Response regulator (Verrucomicrobiota) and a nanobody binder: worked rounds of side-chain swaps

The target is a response regulator from Verrucomicrobiota; the sequence may be one domain of it.

Target sequence: MNKRKILVIDDEEGFTRLVKLNLEKTGRFEVKAENDALRCLQTARDFQPDLILLDIVMPGKDGGEVLAELQQDLALKDVPVIFLTATVTLKGVEAQGGFIRDMPFLAKPVDPKTLVRRIEEELEHSGR

Starting nanobody, numbered sequentially along the chain: EVQLVESGGGLVQAGGSLRLSCVASGITISGTMLAWYRQPPGNERDWVATINGSSSVVADSVKGRFTVSRDNAKNTLYLQMNSLEPEDTATYYCWDIQRRIWGQGTLVTVSS

Structure prediction before any mutation:
């Protein structure tokens, strides 16, 4: 229970694999990848993450829809979320129901040091 | 206009090697997350390899046999495929993850 648990939700398997590799080699994180947006809620319930990295654009269900589901779950609603933006402007993020405009985000691709720093900042901000 | 053009496919016997190329135009690949996918006949596209900066990963099914690399001066992504198996038969595609742009594909056929 000494490693922080990070869930990365992104349909791009190569990206989630690289995130997992880079974060876990620091020795400070346990990382779970989810490539199917339809399974995100169940995976989050099973894993009980301390922070979620969430892609905005995914087949089947976008990041705003996933966020809404997470926010309805009593155990998950307070887990900090960082959005990942590769192809979506800030306006596009805000148009997904208002929840996204107050959320931190990172542009893809992100270098490992920036990713770790941002994760640790958000975990500290949330008291986790 | 951003374009990705694959080449280097062909017929090879099992155990053989091929190197695929993906030449990019309209972008500079050094700042781009790029991937290789393959589509076996009659099947969906499967992820093969991804490169970002100096980091790369390959699918478990090709680990130890395939290597992804790039040459920034030539604006080209490579896939080195060794110890080819008939199961590697597919059309191979270059993919720009950020822009969501596919190349046209290059066919690899591995005969037993």
């Amino acid at each position: 229970m000494n490693k922080r648990k990070i869930l990365v939700i992104d349909d791009e398997e190569g990206f989630t694999r690289l995130v997992k590799l880079n974060l876990e080699k620091t020795g400070r994180f346990e990382v779970k990848a989810e490539n199917d947006a339809l399974r995100c809620l169940q995976t989050a319930r099973d894993f009980q993450p301390d922070l979620i990295l969430l892609d905005i654009v995914m087949p089947g269900k976008d990041g705003g829809e996933v966020l809404a589901e997470l926010q309805q779950d009593l155990a998950l609603k307070d887990v900090p979320v960082i959005f990942l933006t590769a192809t979506v402007t800030l306006k596009g993020v805000e148009a997904q129901g208002g929840f996204i405009r107050d959320m931190p985000f990172l542009a893809k691709p992100v270098d490992p040091k920036t990713l770790v720093r941002r994760i640790e900042e958000e975990l500290e901000h949330s008291g986790r | 206009e951003v374009q990705l053009v694959e080449s280097g496919g062909g017929l090879v016997q099992a155990g053989g090697s091929l190197r695929l190329s993906c030449v990019a135009s309209g972008i500079t690949i050094s700042g781009t997350m790029l991937a290789w996918y393959r589509q076996p006949p009659g099947n969906e596209r499967d992820w093969v390899a991804t490169i970002n900066g100096s980091s790369s990963v390959v699918a478990d099914s090709v680990k130890g046999r395939f290597t992804v690399s790039r040459d920034n001066a030539k604006n080209t992504l490579y896939l080195q495929m060794n110890s080819l198996e008939p199961e590697d038969t597919a059309t191979y595609y270059c993919w720009d993850i950020q822009r969501r742009i596919w190349g046209q594909g290059t066919l690899v056929t591995v005969s037993s």

No laboratory measurements were used: the structures and the effects on binding are all computational predictions.

1. Three CDR2 residues of the starting binder change in p.Thr50Glu/p.Val57Ile/p.Val58Ala. Thr50 packs against the target's Gly14, Val57 lies over the target's Arg17 and Leu18, and Val58 only grazes Arg17. What should these swaps do? Together they are predicted to be very harmful, and the starting design stays the reference. The model no longer places the binder dependably, so no new contacts can be read. One possible reason is that Glu50 brings a charge to a spot where threonine merely packed on glycine, but the three swaps are not separated.

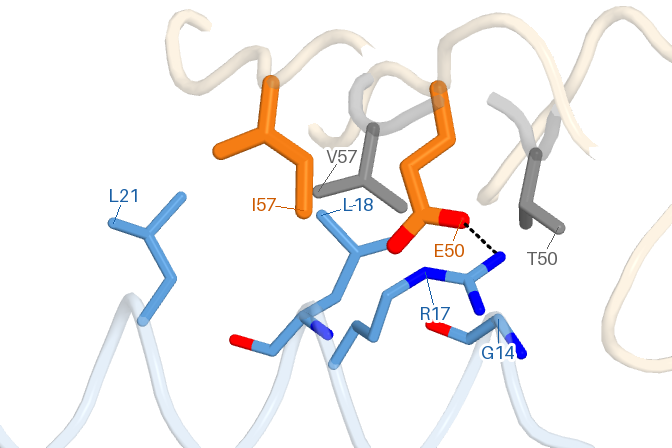
With old side chains in gray, new ones in orange and target residues in blue, this close-up shows p.Thr50Glu/p.Val57Ile near the target's Gly14, Arg17, Leu18 and Leu21. These views use one predicted model apiece and draw its polar contacts as dashes; the discussion ignores those that don't recur across predictions.

2. Now consider p.Asn52Phe/p.Ser56Thr/p.Gln98Ile. In the reference, Asn52 in CDR2 and Gln98 in CDR3 both pack on the target's Pro109, while Ser56 in CDR2 lightly touches the target's Leu18. Would more hydrophobic side chains beside that proline serve the binder? By the model, this variant is much less likely to bind, and the reference is unchanged. Its predicted placement is too uncertain to give contacts. Nothing in the old contacts explains the size of the drop, or says which swap matters most.

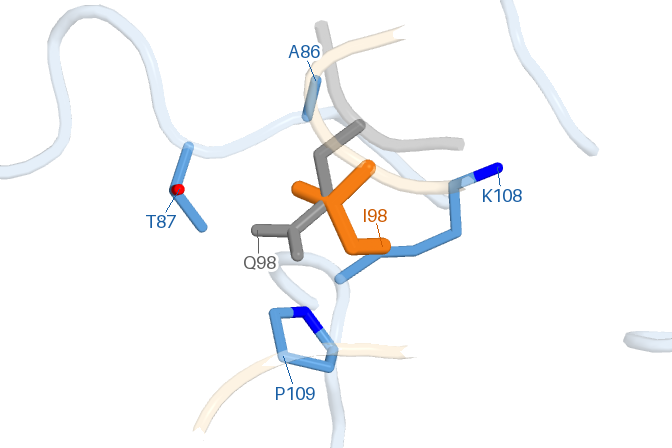
Close-up of p.Gln98Ile beside the target's Ala86, Thr87, Lys108 and Pro109.

3. What happens when two side chains are cut back to glycine, as in p.Ser55Gly/p.Arg100Gly? Ser55 in CDR2 has faint contact with the target's Leu18 and Asn22; Arg100 in CDR3 forms a salt bridge with the target's Asp11. The pair is expected to reduce affinity greatly, so the reference stands. No trustworthy pose remains. Glycine has no side chain with which to keep the charge pairing to Asp11, which probably contributes, although the loss at position 55 is mixed in.

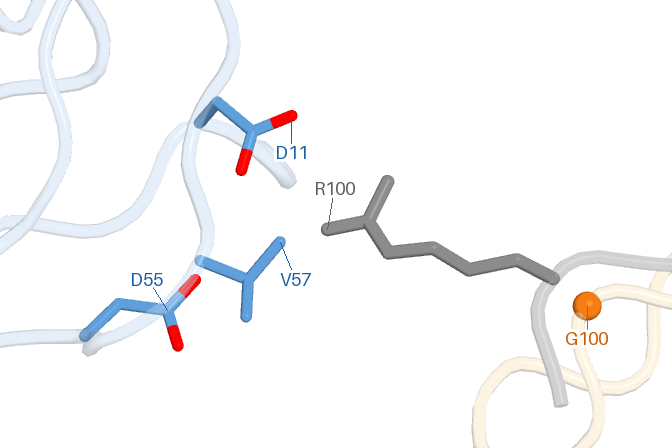
Close-up of p.Arg100Gly near the target's Asp11, Asp55 and Val57.

4. A single swap, p.Ile97Ser, puts a small polar residue in CDR3 where isoleucine packs on the target's Glu12. Is the lost hydrophobic bulk missed? The swap is predicted to be helpful, and Ser97 is carried forward in the new reference. It now hydrogen-bonds to Glu12. Elsewhere, the binder's Met33 stops packing on the target's Pro109 and its Tyr37 gives up a hydrogen bond to Glu12. A polar side chain probably suits a charged glutamate better than a greasy one does, and here the swap stands alone.

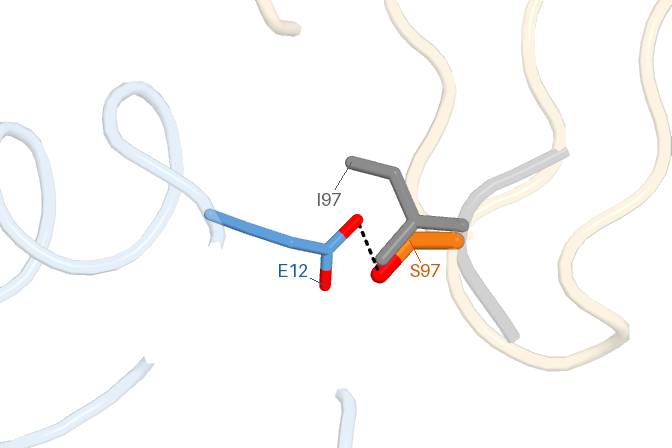
Close-up of p.Ile97Ser at the target's Glu12.

5. The next round tests p.Met33Ile/p.Thr50Asn. Met33, in CDR1, packs on the target's Phe15, and Thr50, in CDR2, on the target's Gly14. Can a branched hydrophobic residue and a larger polar one take over? The model makes this variant much less likely to bind, so the reference with Ser97 is kept. The interface is not predicted reliably enough to describe. Isoleucine is still hydrophobic, and the earlier contacts don't show why the pair does so badly.

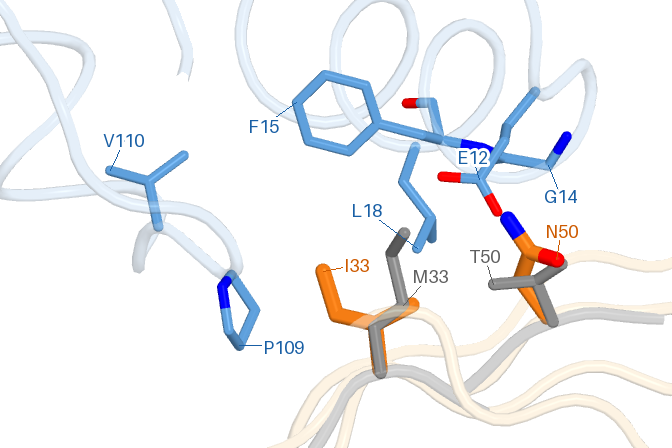
Close-up of p.Met33Ile/p.Thr50Asn, with the variant laid onto the earlier design's pose, near the target's Glu12, Gly14, Phe15, Leu18, Pro109 and Val110.

6. Two large aromatics enter CDR2 in p.Asn52Trp/p.Val57Phe. Asn52 packs on the target's Pro109; Val57 packs on the target's Arg17, Leu18 and Leu21. Does extra ring surface help at both places? The combination is predicted to be very harmful, and the reference does not move. With no dependable arrangement to inspect, the fault cannot be assigned to either ring, and the contacts give no explanation.

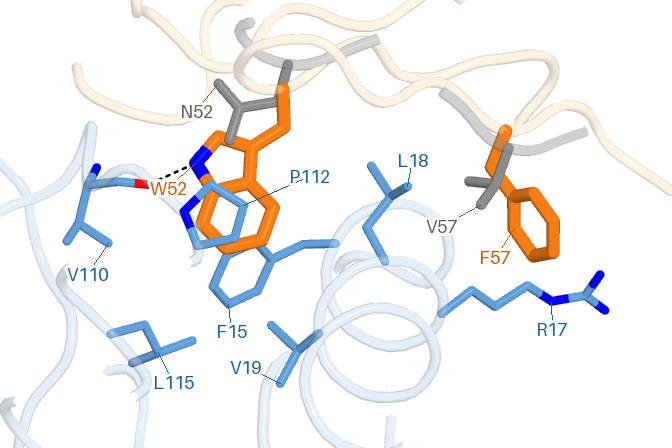
Close-up of p.Asn52Trp/p.Val57Phe near the target's Phe15, Arg17, Leu18, Val19, Val110, Pro112 and Leu115.

7. How much do two neighboring CDR2 side chains matter if both shrink to alanine, as in p.Ser56Ala/p.Val57Ala? Ser56 just reaches the target's Leu18, while Val57 packs on the target's Arg17, Leu18 and Leu21. The pair is predicted to be harmless, with no clear gain or loss, and the reference is retained. Ala57 still packs on Arg17 and Leu18, Ala56 lightly touches Leu18 and Leu21, and the backbone of the binder's Val58 gains a hydrogen bond to Arg17. Alanine is small but still nonpolar, which may be enough here.

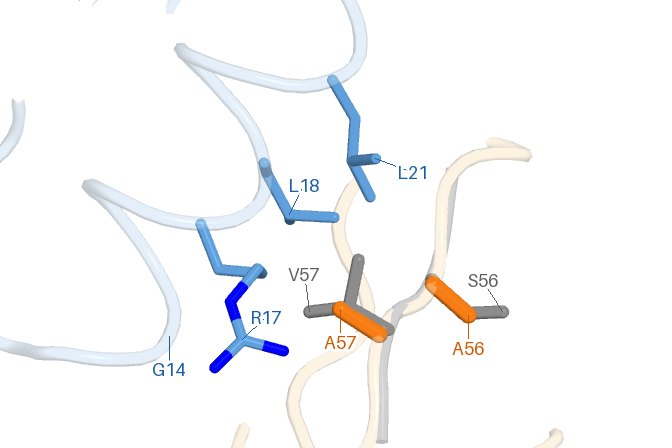
Close-up of p.Ser56Ala/p.Val57Ala near the target's Gly14, Arg17, Leu18 and Leu21.

8. Consider p.Asn52Trp/p.Ser55Leu/p.Arg100Tyr. Asn52 packs on the target's Pro109, Ser55 lightly touches the target's Leu18 and Asn22, and Arg100 is salt-bridged to the target's Asp11. Does added hydrophobic surface repay a lost charge? The trio is expected to reduce affinity, and the reference remains. Trp52 does pack on Leu18, Pro109, Val110 and Asp111, and Tyr100 on Ala86, but Leu55 gains nothing firm. The binder's Ser97 also loses its hydrogen bond to Glu12, and that lost polar contact may be part of the cost.

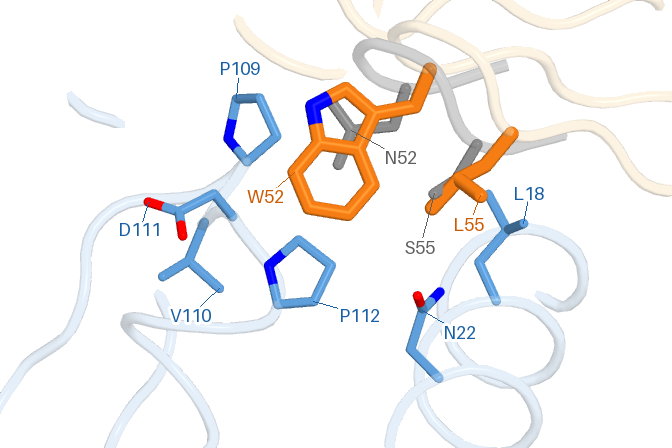
Close-up of p.Asn52Trp/p.Ser55Leu near the target's Leu18, Asn22, Pro109, Val110, Asp111 and Pro112.

9. Tryptophan at position 52 now comes with a different partner: p.Met33Leu/p.Asn52Trp. Met33 packs on the target's Phe15 and Asn52 on the target's Pro109. Does the new company matter? By the model this variant is more likely to bind, and both swaps enter the reference. Leu33 packs on Phe15 and Lys108. Trp52 spreads over Phe15, Leu18, Val19, Pro109, Val110, Asp111 and Pro112, and its side chain hydrogen-bonds to the backbone of Val110. The binder's Arg100 loses its salt bridge with Asp11. The broad aromatic surface probably suits this largely nonpolar patch, though the two swaps came together.

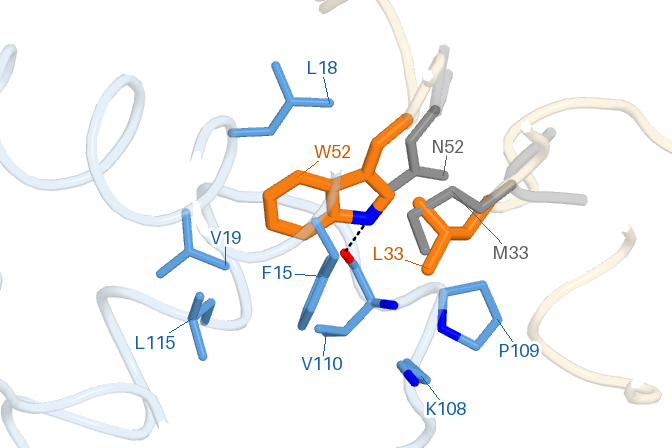
Close-up of p.Met33Leu/p.Asn52Trp near the target's Phe15, Leu18, Val19, Lys108, Pro109, Val110 and Leu115.

10. In p.Gly53Met/p.Gln98Pro, CDR2 gains a side chain where Gly53 has no steady contact, and CDR3 trades Gln98, which packs on the target's Pro109, for proline. Is either loop better off? The pair is expected to enhance affinity, and both swaps are carried forward. Met53 packs on Pro109, Asp111 and Pro112. Pro98 packs on Lys108 and Pro109, with backbone-to-backbone hydrogen bonds to Thr87 and Val88. Methionine likely helps by offering nonpolar surface to the two prolines, but the pair leaves its share unsettled.

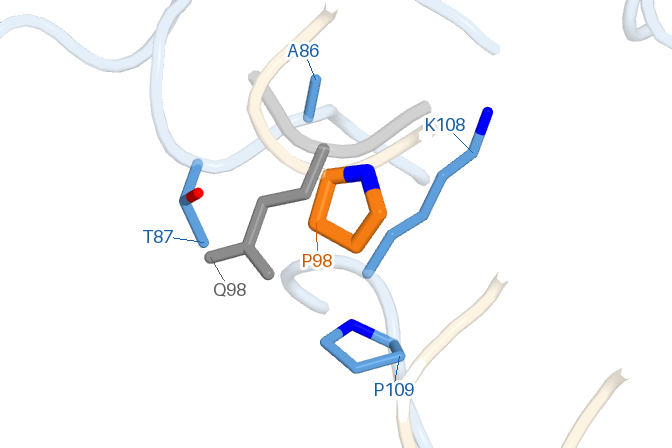
Close-up of p.Gln98Pro near the target's Ala86, Thr87, Lys108 and Pro109.

11. What if the new proline gives way to a long, charged residue, in p.Val58Phe/p.Pro98Arg? Val58 only brushes the target's Arg17; Pro98 has the packing and backbone hydrogen bonds just described. This variant is predicted to be very harmful, so the reference keeps Val58 and Pro98. Phe58 touches Arg17 no more firmly than valine did. Arg98 loses the backbone hydrogen bonds and keeps only light contact with Ala86, Lys108 and Pro109. The binder's Arg100 regains its salt bridge with Asp11, but also sits close to Lys108. Extra positive charge beside that lysine is a likely drawback.

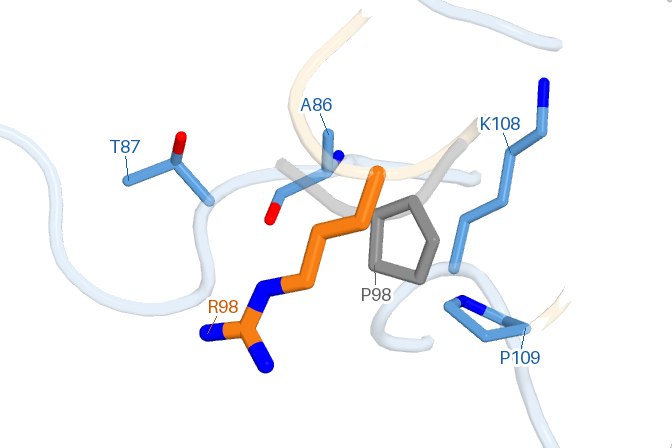
Close-up of p.Pro98Arg near the target's Ala86, Thr87, Lys108 and Pro109.

12. Can an aromatic ring replace a small polar group in p.Thr32Gly/p.Ser55Phe? Thr32, in CDR1, lightly touches the target's Pro109, and Ser55, in CDR2, hydrogen-bonds to the target's Asn22. The model calls the pair harmless, about level with the reference, which is left as it was. Gly32 keeps its light touch on Pro109. Phe55 packs on Asn22 and Pro112, while the binder's Met53 no longer packs on Pro112. Packing gained by the ring may offset the lost hydrogen bond.

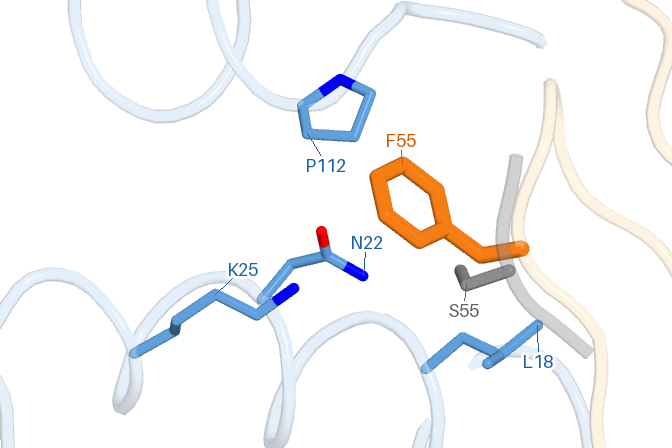
Close-up of p.Ser55Phe near the target's Leu18, Asn22, Lys25 and Pro112.

13. Here p.Trp52Phe/p.Ser56Ala/p.Ser97Asp alters two CDR2 positions and one in CDR3. Trp52 covers the target's Phe15, Leu18, Val19, Asn22, Val110, Asp111 and Pro112 and hydrogen-bonds to the backbone of Val110; Ser56 barely meets Leu18; Ser97 hydrogen-bonds to Glu12. Do close relatives suffice? The variant is much less likely to bind, by the model, and the reference is kept. No reliable pose emerges. Asp97 would put a negative charge near the negative Glu12, a plausible source of repulsion, but the trio doesn't isolate it.

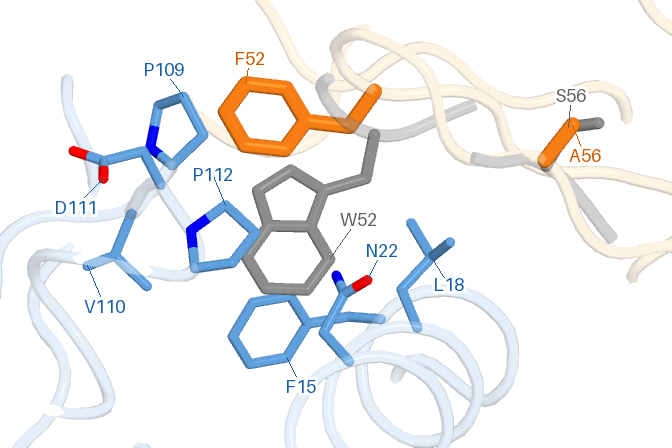
Close-up of p.Trp52Phe/p.Ser56Ala near the target's Phe15, Leu18, Asn22, Pro109, Val110, Asp111 and Pro112.

14. Three swaps arrive in p.Met53Trp/p.Ser54Asp/p.Arg100Leu. In CDR2, Met53 packs on the target's Pro109, Asp111 and Pro112, and Ser54 has no steady contact; in CDR3, Arg100 now packs on the target's Val57, Ala86 and Val88. Is a charge still useful at position 100? The set is predicted to be helpful, and all three swaps join the reference. Trp53 packs on Val110, Asp111 and Pro112, and its side chain hydrogen-bonds to the backbone of Pro109. Leu100 packs on Ala86 and Val88, while Asp54 still touches nothing steadily. Uncharged leucine probably suits those nonpolar neighbors better than arginine, though the credit remains shared.

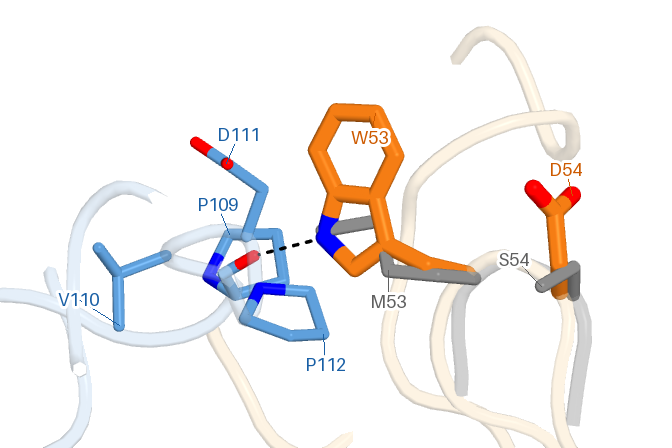
Close-up of p.Met53Trp/p.Ser54Asp near the target's Pro109, Val110, Asp111 and Pro112.

15. Does position 53 need tryptophan in particular? The single swap p.Trp53Phe tests it, removing a side chain that packs on the target's Val110, Asp111 and Pro112 and hydrogen-bonds to the backbone of Pro109. The swap is predicted to be harmless, making no real difference, and the reference retains Trp53. Phe53 packs on Pro109, Val110, Asp111 and Pro112, while the binder's Trp52 picks up a hydrogen bond to the backbone of Pro109. A smaller aromatic ring seems to be enough here.

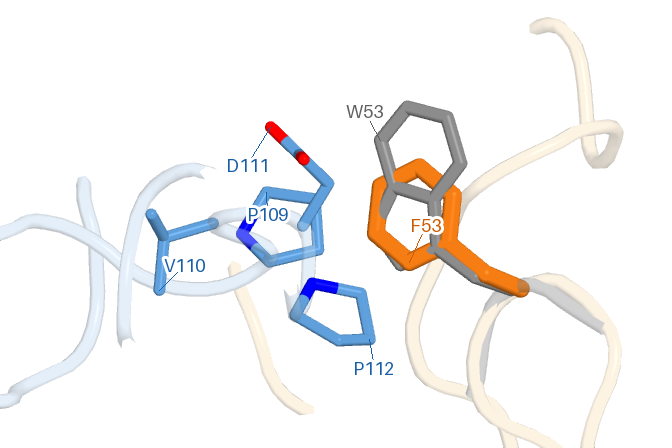
Close-up of p.Trp53Phe near the target's Pro109, Val110, Asp111 and Pro112.

16. The same kind of test at the neighboring position is p.Trp52Met. Trp52 packs on the target's Phe15, Leu18, Val19, Asn22, Val110 and Pro112 and hydrogen-bonds to the backbone of Val110. Can a flexible hydrophobic chain do that work? The swap is expected to reduce affinity, so Trp52 stays in the reference. Met52 packs only on Phe15, Leu18 and Pro109, and the binder's Trp53 loses its hydrogen bond to the backbone of Pro109. Methionine is smaller and has no aromatic ring, which probably explains the reduced coverage.

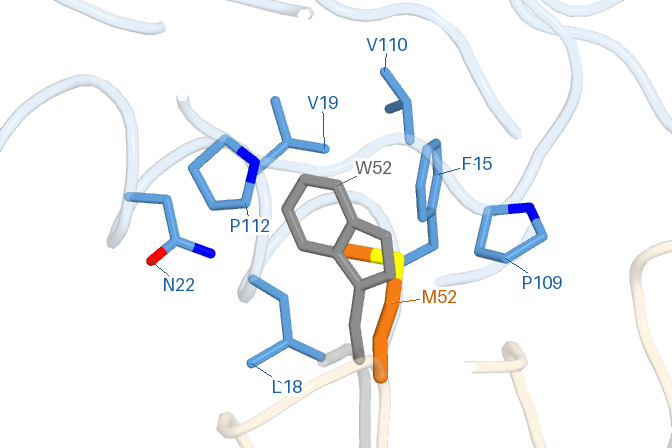
Close-up of p.Trp52Met near the target's Phe15, Leu18, Val19, Asn22, Pro109, Val110 and Pro112.

17. Would a negative charge be useful at the edge of CDR2? In p.Ser55Asp, the outgoing serine packs on the target's Leu18 and hydrogen-bonds to the target's Asn22. The model sees a harmless swap, roughly equal to the reference, which keeps Ser55. Asp55 retains the hydrogen bond to Asn22 and adds a salt bridge with the target's Lys25, but no longer packs on Leu18. The new charge pairing and the lost packing may roughly cancel.

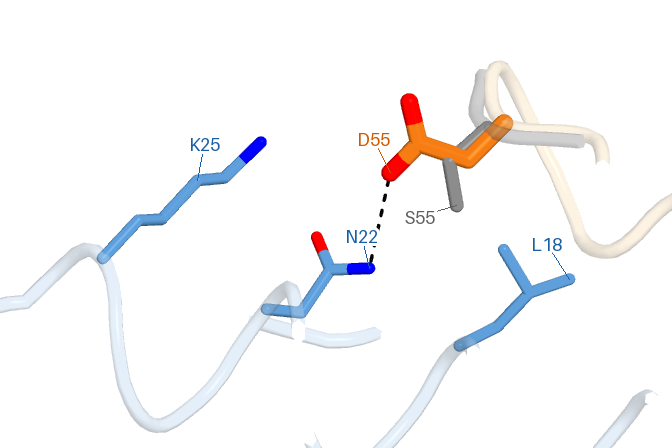
Close-up of p.Ser55Asp near the target's Leu18, Asn22 and Lys25.

18. Consider p.Ser55Leu/p.Ser97Tyr. Ser55 has the contacts just described, and Ser97 hydrogen-bonds to the target's Glu12. Does a bigger side chain in CDR3 bring a better fit? Despite many new contacts, the pair is predicted to be very harmful, and the reference holds. Tyr97 hydrogen-bonds to Asp10 and Lys108 and packs on Asp10, Glu12, Phe15 and Lys108; Leu55 packs on Leu18 and Asn22. Meanwhile, the binder's Leu33 loses Lys108, its Trp53 the hydrogen bond to Pro109, and its Leu100 Ala86. Tyrosine's size may disturb these neighbors, but the contacts alone don't account for so large a drop.

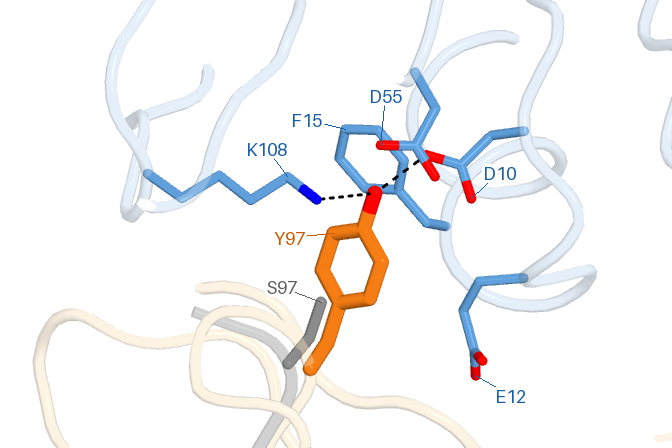
Close-up of p.Ser97Tyr near the target's Asp10, Glu12, Phe15, Asp55 and Lys108.

19. Finally, p.Leu33Asn/p.Ser56Phe/p.Val58Gly changes one CDR1 residue and two in CDR2. Leu33 packs on the target's Phe15 and Lys108, whereas Ser56 and Val58 only skim Leu18 and Arg17. Which contacts are at stake? The trio is expected to reduce affinity greatly, and the reference is unchanged. Asn33 has only weak contact with Glu12 and Phe15, Phe56 and Gly58 touch no more than before, and the binder's Trp53 loses its hydrogen bond to Pro109. Polar asparagine is probably a poor match for Phe15, though the round doesn't isolate it.

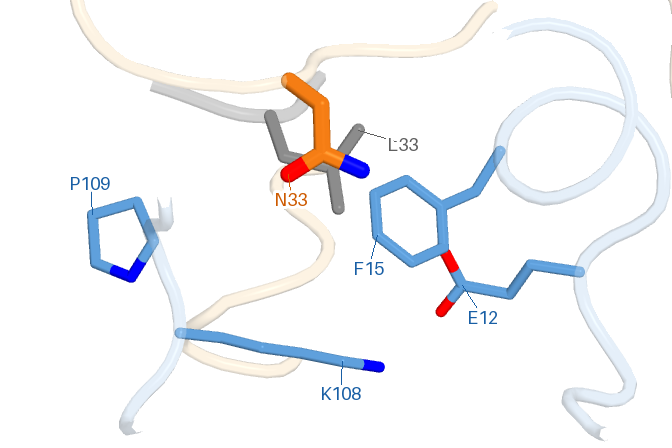
Close-up of p.Leu33Asn near the target's Glu12, Phe15, Lys108 and Pro109.

The best design overall is the reference set in round 14, predicted to be far more likely to bind than the start. It carries Leu33, Trp52, Trp53, Asp54, Ser97, Pro98 and Leu100: EVQLVESGGGLVQAGGSLRLSCVASGITISGTLLAWYRQPPGNERDWVATIWWDSSVVADSVKGRFTVSRDNAKNTLYLQMNSLEPEDTATYYCWDSPRLIWGQGTLVTVSS

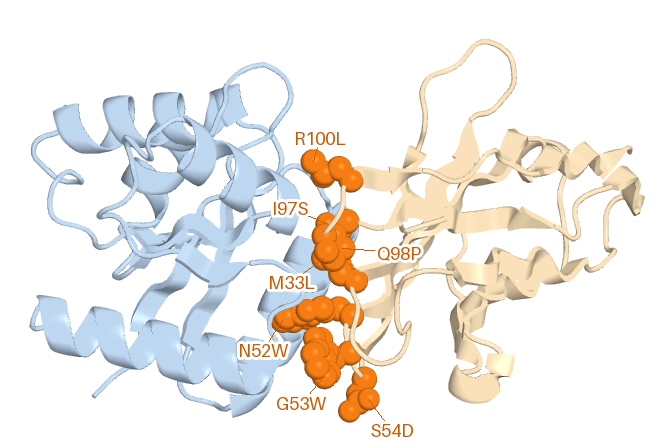
The whole final complex, with the target in pale blue, the binder in pale orange, and the side chains that differ from the start as orange spheres.

What does this target want from a binder? The predictions favor a broad aromatic side chain at position 52, lying over Phe15, Leu18, Val19, Asn22, Val110 and Pro112. Methionine alone is worse there, yet tryptophan also appeared in two losing combinations, so its partners matter. Position 53 favors an aromatic against Val110, Asp111 and Pro112, and phenylalanine does about as well as tryptophan.

At position 33, leucine suits Phe15 and Lys108; asparagine and isoleucine appeared only in losing combinations. Position 97 favors a small polar residue facing Glu12. Serine's benefit there was isolated, while the harm seen with aspartate or tyrosine was not. Proline at 98 and leucine at 100 each arrived in a winning group, beside Lys108 and Pro109 and beside Ala86 and Val88 respectively. Arginine at 98, and glycine or tyrosine at 100, came only with losses.

Threonine at 50 and valine at 57 are best left alone, although alanine at 57 was tolerated alongside alanine at 56. Position 55 is more forgiving: aspartate was harmless alone, and phenylalanine was harmless with a partner, but leucine lost in both its combinations. The framework residues Trp47, on Glu13, Gly14 and Arg17, and Asp60, salt-bridged to Arg17, were never varied, nor was Trp95 in CDR3, which hydrogen-bonds to Glu12; keeping them is the cautious choice. Above all, the predictions advise against adding positive charge near Lys108 or negative charge near Glu12, and against counting contacts as proof of a better binder.